# Editing a nanobody against Csx3

The target is the bacterial CRISPR-associated protein Csx3.

Target sequence: MTVYQEVTINVNTLYAGETAKLSELDGYVLKAKELAGEGANVVLTGNGPIWLYLKIAHALHGKARKLVYKSPVTGEVLIFNHSPD

Starting nanobody, numbered sequentially: EVQLVESGGGVVQPGGSLRLSCAASGFTVSSSYMYWYRQAAGIERELIASISSRGIINYVDSVKGRFTISRDNSENTMYLQMNSLRAEDTGLYYCARLGLEPVRPGSRKYVSVIYWGQGTLVTVSS

All structures and binding outcomes here are computed predictions, with no experiment behind them.

## 1. S112N+V113Y

What does S112N+V113Y do to the starting design, our first reference?

Prediction: These CDR3 edits are very harmful. The binder's Ser112 pairs with the backbone of target Thr8 and hydrogen-bonds to target Asn10 and Thr13, while Val113 only grazes Thr13. The candidate cannot be placed reliably, perhaps because larger side chains crowd this site.

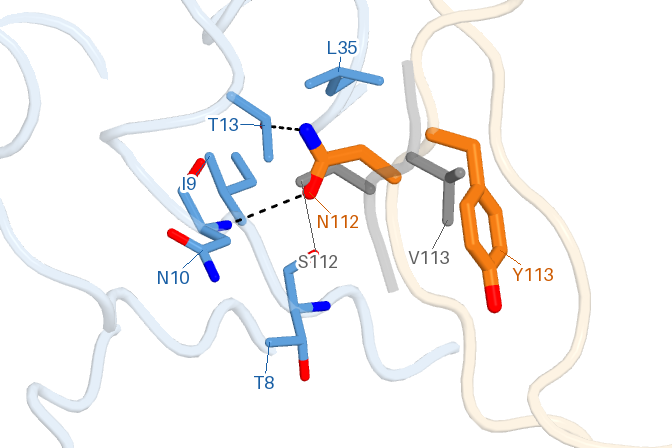
S112N+V113Y, with old side chains gray, new ones orange, and target Thr8, Asn10 and Thr13 blue. The close-ups each come from a single predicted structure, whose polar contacts are dashed; the text goes by what most predictions agree on, which may be fewer bonds.

## 2. Y33F+K109S

How does Y33F+K109S fare?

Prediction: The pair is harmless, and the reference stays. In CDR1, Phe33 rests against target Lys31 and Glu34 as tyrosine does, suggesting the hydroxyl is dispensable. In CDR3, Ser109 replaces lysine's packing against target Glu6 with a hydrogen bond.

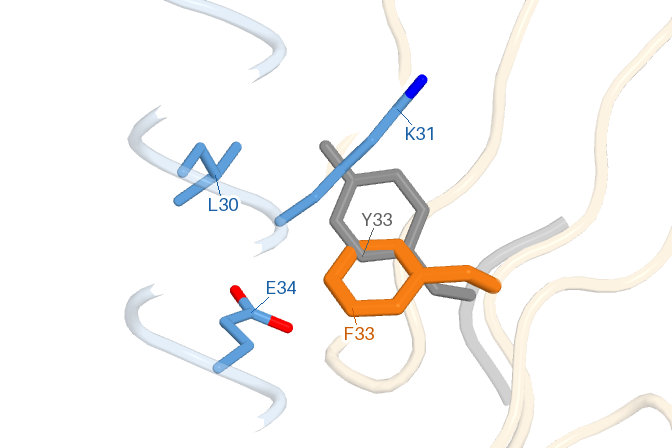
Y33F beside target Leu30, Lys31 and Glu34.

## 3. R108Y+S112F

What happens when R108Y+S112F adds aromatic rings to CDR3?

Prediction: Binding is far less likely, by the model. The binder's Arg108 touches target Val3 and, like Ser112, bonds to the backbone of a target strand. No trustworthy pose emerges for the candidate. A ring may not fit in serine's place, though either edit could be responsible.

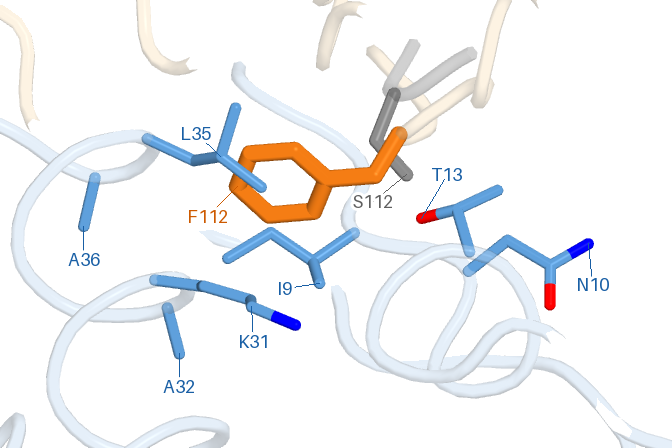
S112F laid onto the reference pose, near target Ile9, Thr13 and Leu35.

## 4. Y110S+S112D

And the polar replacements in Y110S+S112D?

Prediction: They are strongly harmful. The binder's Tyr110 lies against target Gln5 and pairs with the backbone of target Glu6 and Thr8. Serine removes its ring while Asp112 adds charge nearby, but without a dependable pose the cause remains open.

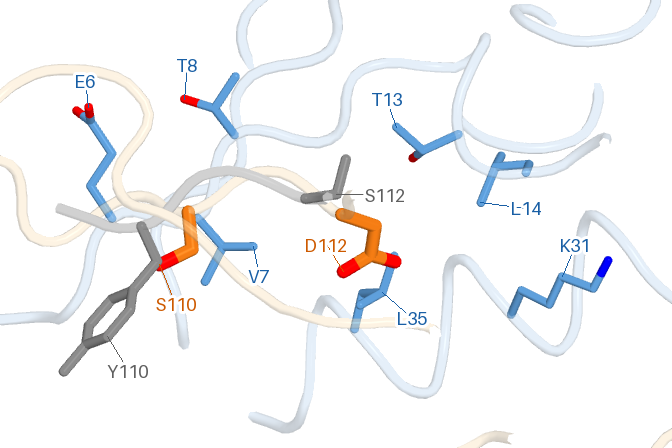
Y110S+S112D laid onto the reference pose, near target Glu6, Thr8 and Thr13.

## 5. S53A+R108P

What should we expect from S53A+R108P?

Prediction: The edits are harmless, but are not kept. In CDR2, Ala53 gives up serine's hydrogen bonds to target Glu34. Pro108 loses contact with target Val3 but retains the backbone bond to target Glu6. Neither original side chain seems essential.

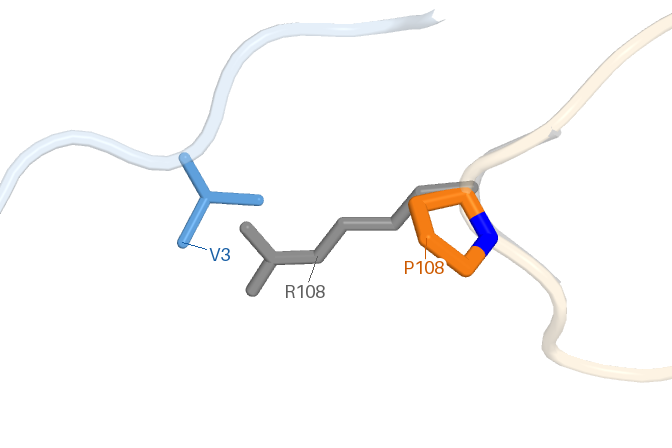
R108P beside target Val3.

## 6. Y35L

How does Y35L, a smaller side chain in CDR1, compare?

Prediction: It is helpful, and becomes the reference. The binder's Tyr35 packs against target Lys31, which leucine only brushes. Meanwhile, binder Ser112 gains contact with target Leu35. Removing the ring may let the nanobody settle better against this helix.

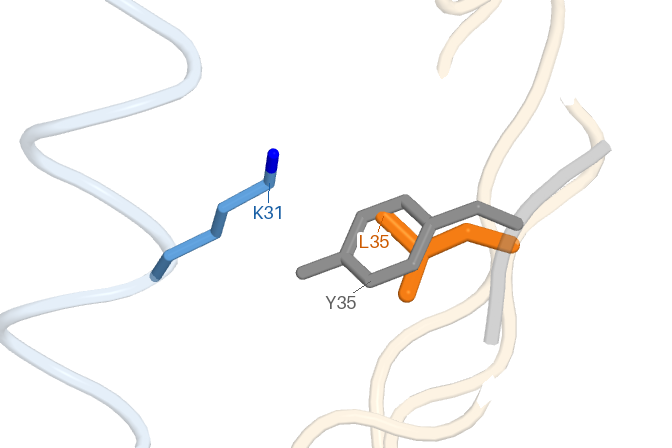
Y35L beside target Lys31.

## 7. S52R+L98Q

Where does S52R+L98Q take us?

Prediction: This candidate is much less likely to bind, by the model. Arg52 leans on target Glu34, which serine scarcely reaches. In CDR3, Leu98 nestles among target Thr13, Lys31 and Leu35; glutamine adds a hydrogen bond to Thr13 but loses Lys31. A polar amide may suit that site poorly, although this pair cannot separate the effects.

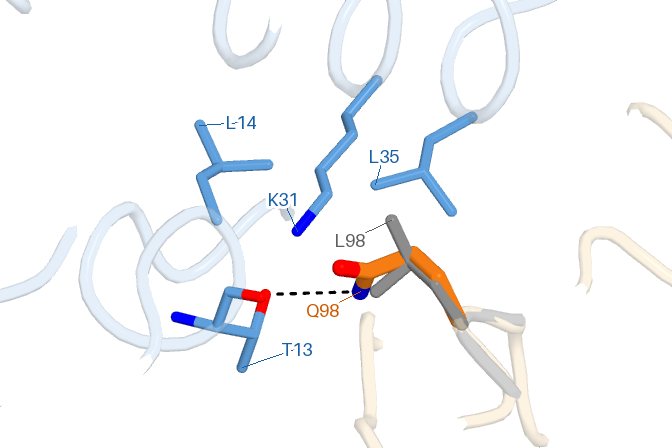
L98Q among target Thr13, Lys31 and Leu35.

## 8. N58S+Y110L

What about N58S+Y110L?

Prediction: Binding is more likely, by the model, and both edits join the reference. Ser58 drops a faint CDR2 contact with target Leu30. Leu110 preserves tyrosine's packing against target Gln5 and its backbone pairing, while binder Arg108 shifts its backbone bond from target Glu6 to Gln5. These contacts do not clearly explain the gain.

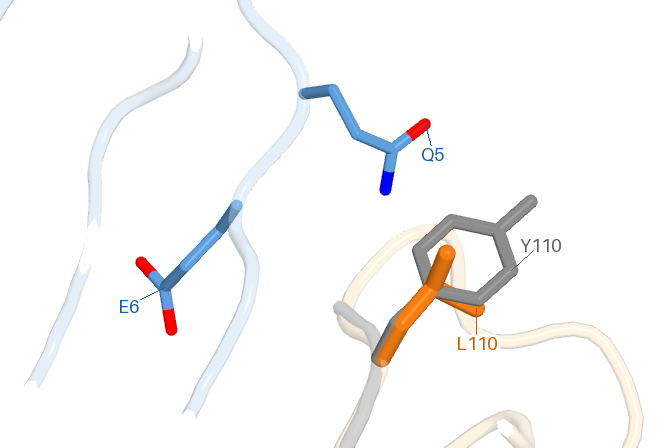
Y110L beside target Gln5 and Glu6.

## 9. V111G

What follows when V111G removes a side chain?

Prediction: The edit is harmful. The binder's Val111 sits against target Thr8, and glycine hardly reaches it. Lost packing may matter, as may exchanging a strand-favoring residue for a flexible one.

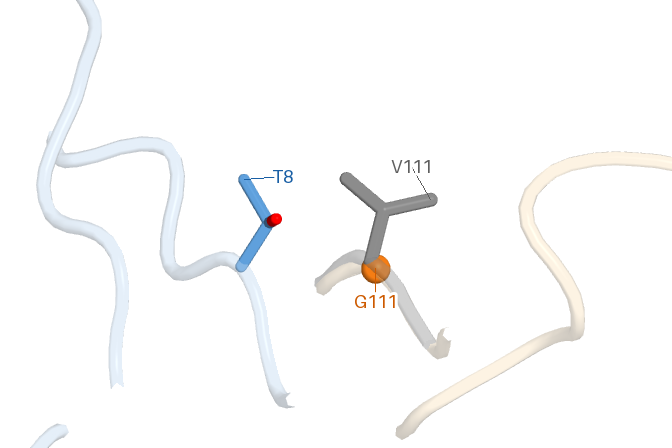
V111G beside target Thr8.

## 10. R54N+L110Q

How do the amides of R54N+L110Q perform?

Prediction: Together they are harmful. Asn54 loses arginine's light touch on target Glu34. Gln110 keeps the backbone pairing but trades packing against target Gln5 for a hydrogen bond, and binder Arg108 loses its own bond to Gln5. Nonpolar packing may serve position 110 better, though R54N could contribute.

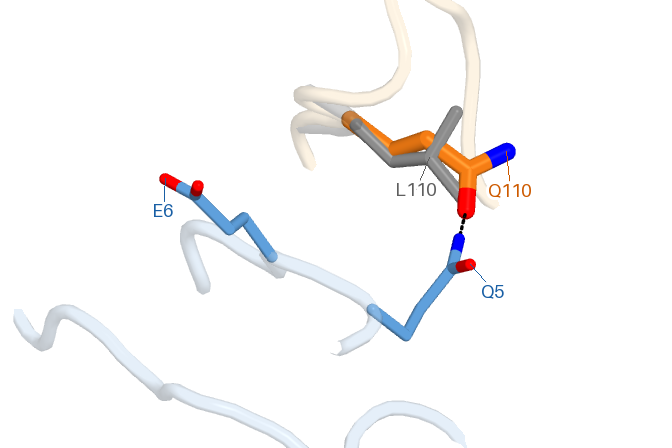
L110Q beside target Gln5 and Glu6.

## 11. L98D+R108M

What does L98D+R108M do by shifting the charge of CDR3?

Prediction: It makes binding far less likely, by the model. Asp98 forms a salt bridge with target Lys31 but abandons leucine's packing, including against target Thr13 and Leu35. Met108 leaves target Val3, and its backbone bond moves from target Gln5 to Glu6. The salt bridge plausibly cannot repay the lost hydrophobic contact.

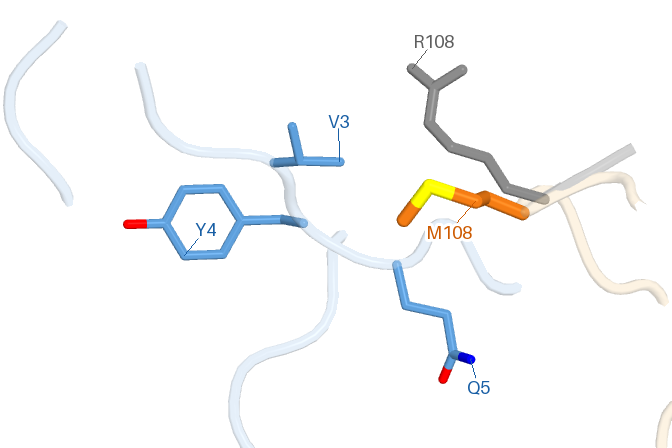
R108M near target Val3, Tyr4 and Gln5.

## 12. Y33I+R104G

Which way does Y33I+R104G go?

Prediction: The pair is helpful and is carried forward. Ile33 keeps tyrosine's contacts with target Lys31 and Glu34 and also reaches target Leu35, which binder Ser112 stops packing against. Framework Glu44 gains a hydrogen bond to target Thr19. Binder position 104 makes no lasting contact before or after, so isoleucine's fit is a plausible explanation, but an effect of glycine on the loop cannot be excluded.

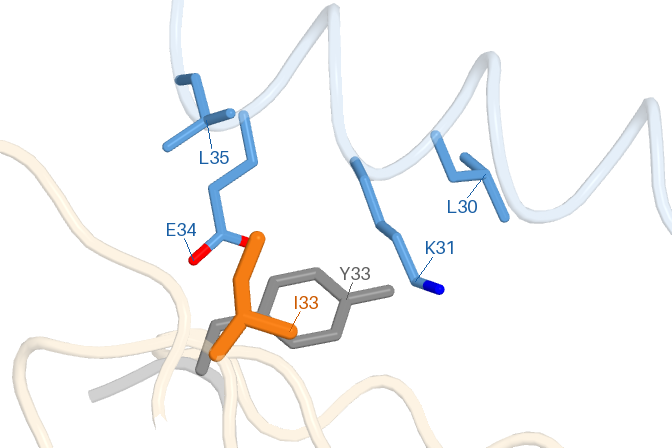
Y33I beside target Lys31, Glu34 and Leu35.

## 13. L110N+S112Y

How does the interface respond to L110N+S112Y?

Prediction: These edits are severely harmful. In the reference, Leu110 and Ser112 both pair with the target strand; the candidate finds no convincing placement. Tyrosine may be too bulky, and asparagine may sacrifice packing against target Gln5.

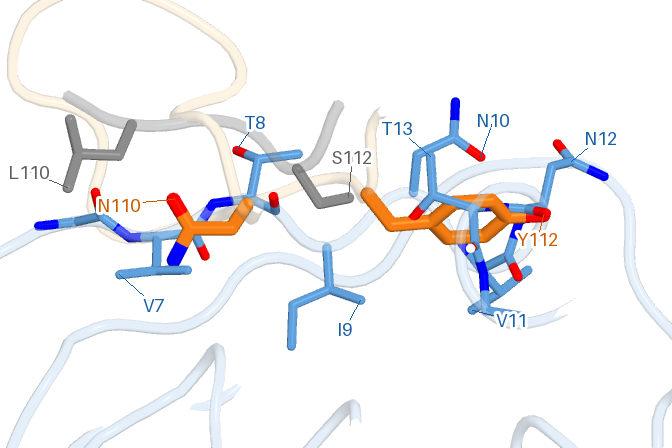
L110N+S112Y laid onto the reference pose, along target Glu6 through Leu14.

## 14. L98Q

What does L98Q do alone?

Prediction: It is very harmful. Gln98 hydrogen-bonds to target Thr13 and still meets target Leu35, but loses leucine's packing against target Thr13 and Lys31. Even a new salt bridge between binder Lys109 and target Glu6 does not compensate. This isolated edit suggests that the site needs a hydrophobic side chain, since burying an amide means stripping away its water.

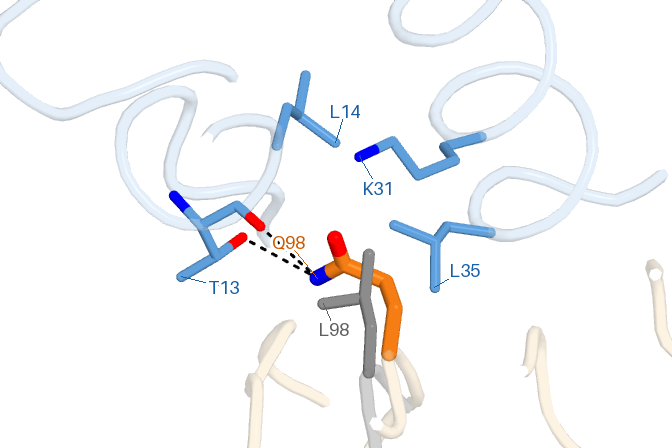
L98Q among target Thr13, Leu14, Lys31 and Leu35.

## 15. I33L

And I33L, which exchanges one isomer for another?

Prediction: The candidate is far less likely to bind, by the model. Leu33 retains target Lys31 and Glu34 but misses target Leu35, and binder Glu44 loses its bond to target Thr19. New contacts from binder Leu35 and Tyr37 to target Lys31 do not make up the difference. Where the side chain branches appears to matter.

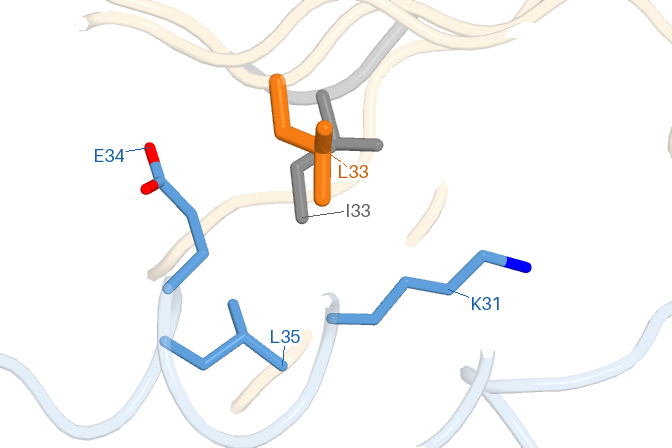
I33L beside target Lys31, Glu34 and Leu35.

## 16. L98S+S112D

What comes of L98S+S112D?

Prediction: The combination is highly harmful. Serine offers little to replace Leu98's packing between the target helices, and aspartate puts a charge where Ser112 bonds to target Asn10 and Thr13. Either could be costly, but the pose is too uncertain to tell.

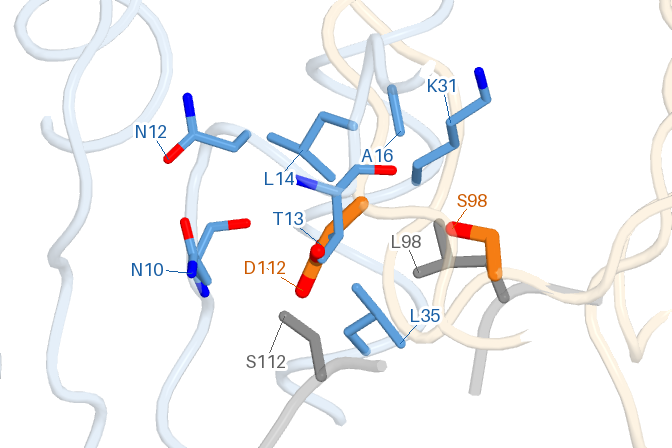
L98S+S112D laid onto the reference pose, near target Asn10, Thr13, Lys31 and Leu35.

## What does Csx3 want from a binder?

The best design is candidate 12, carrying Y33I+Y35L+N58S+R104G+Y110L. It has a confidently predicted interface and is far more likely to bind than the starting design, by the model.

Final sequence: EVQLVESGGGVVQPGGSLRLSCAASGFTVSSSIMLWYRQAAGIERELIASISSRGIISYVDSVKGRFTISRDNSENTMYLQMNSLRAEDTGLYYCARLGLEPVGPGSRKLVSVIYWGQGTLVTVSS

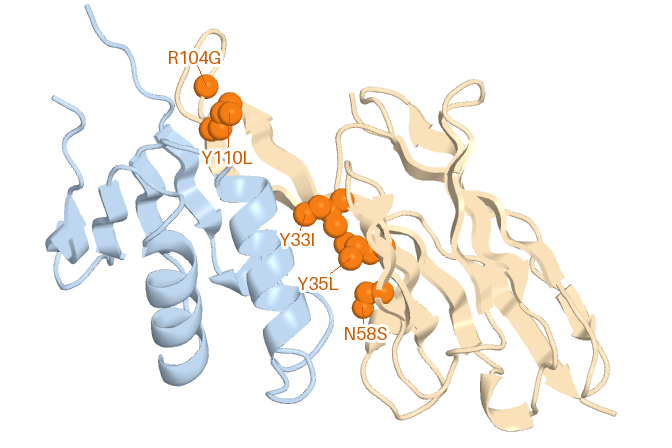
The final complex, with the target pale blue, the binder pale orange and side chains that differ from the start as orange spheres.

The predictions favor a CDR3 that pairs its backbone with the target strand at Glu6 and Thr8. Along this binder segment they favor leucine at 110, valine over glycine at 111, and a small, hydrogen-bonding serine at 112. Every candidate replacing Ser112 loses a reliable pose, although each also carries another edit.

Against the target helices, they favor well-fitted hydrophobic side chains: binder Leu98 and Ile33, both reaching target Lys31 and Leu35, and leucine over tyrosine at binder position 35. Binder Leu100 and the framework contacts with target Ala16 through Thr19 extend the interface but remain untested. Binder positions 53, 108 and 109 appear more tolerant.

The predictions argue against polar residues at binder position 98, leucine at 33, and probably polarity at 110 and bulk or charge at 112. At position 98, neither added hydrogen bonds nor a salt bridge appears to substitute for close packing.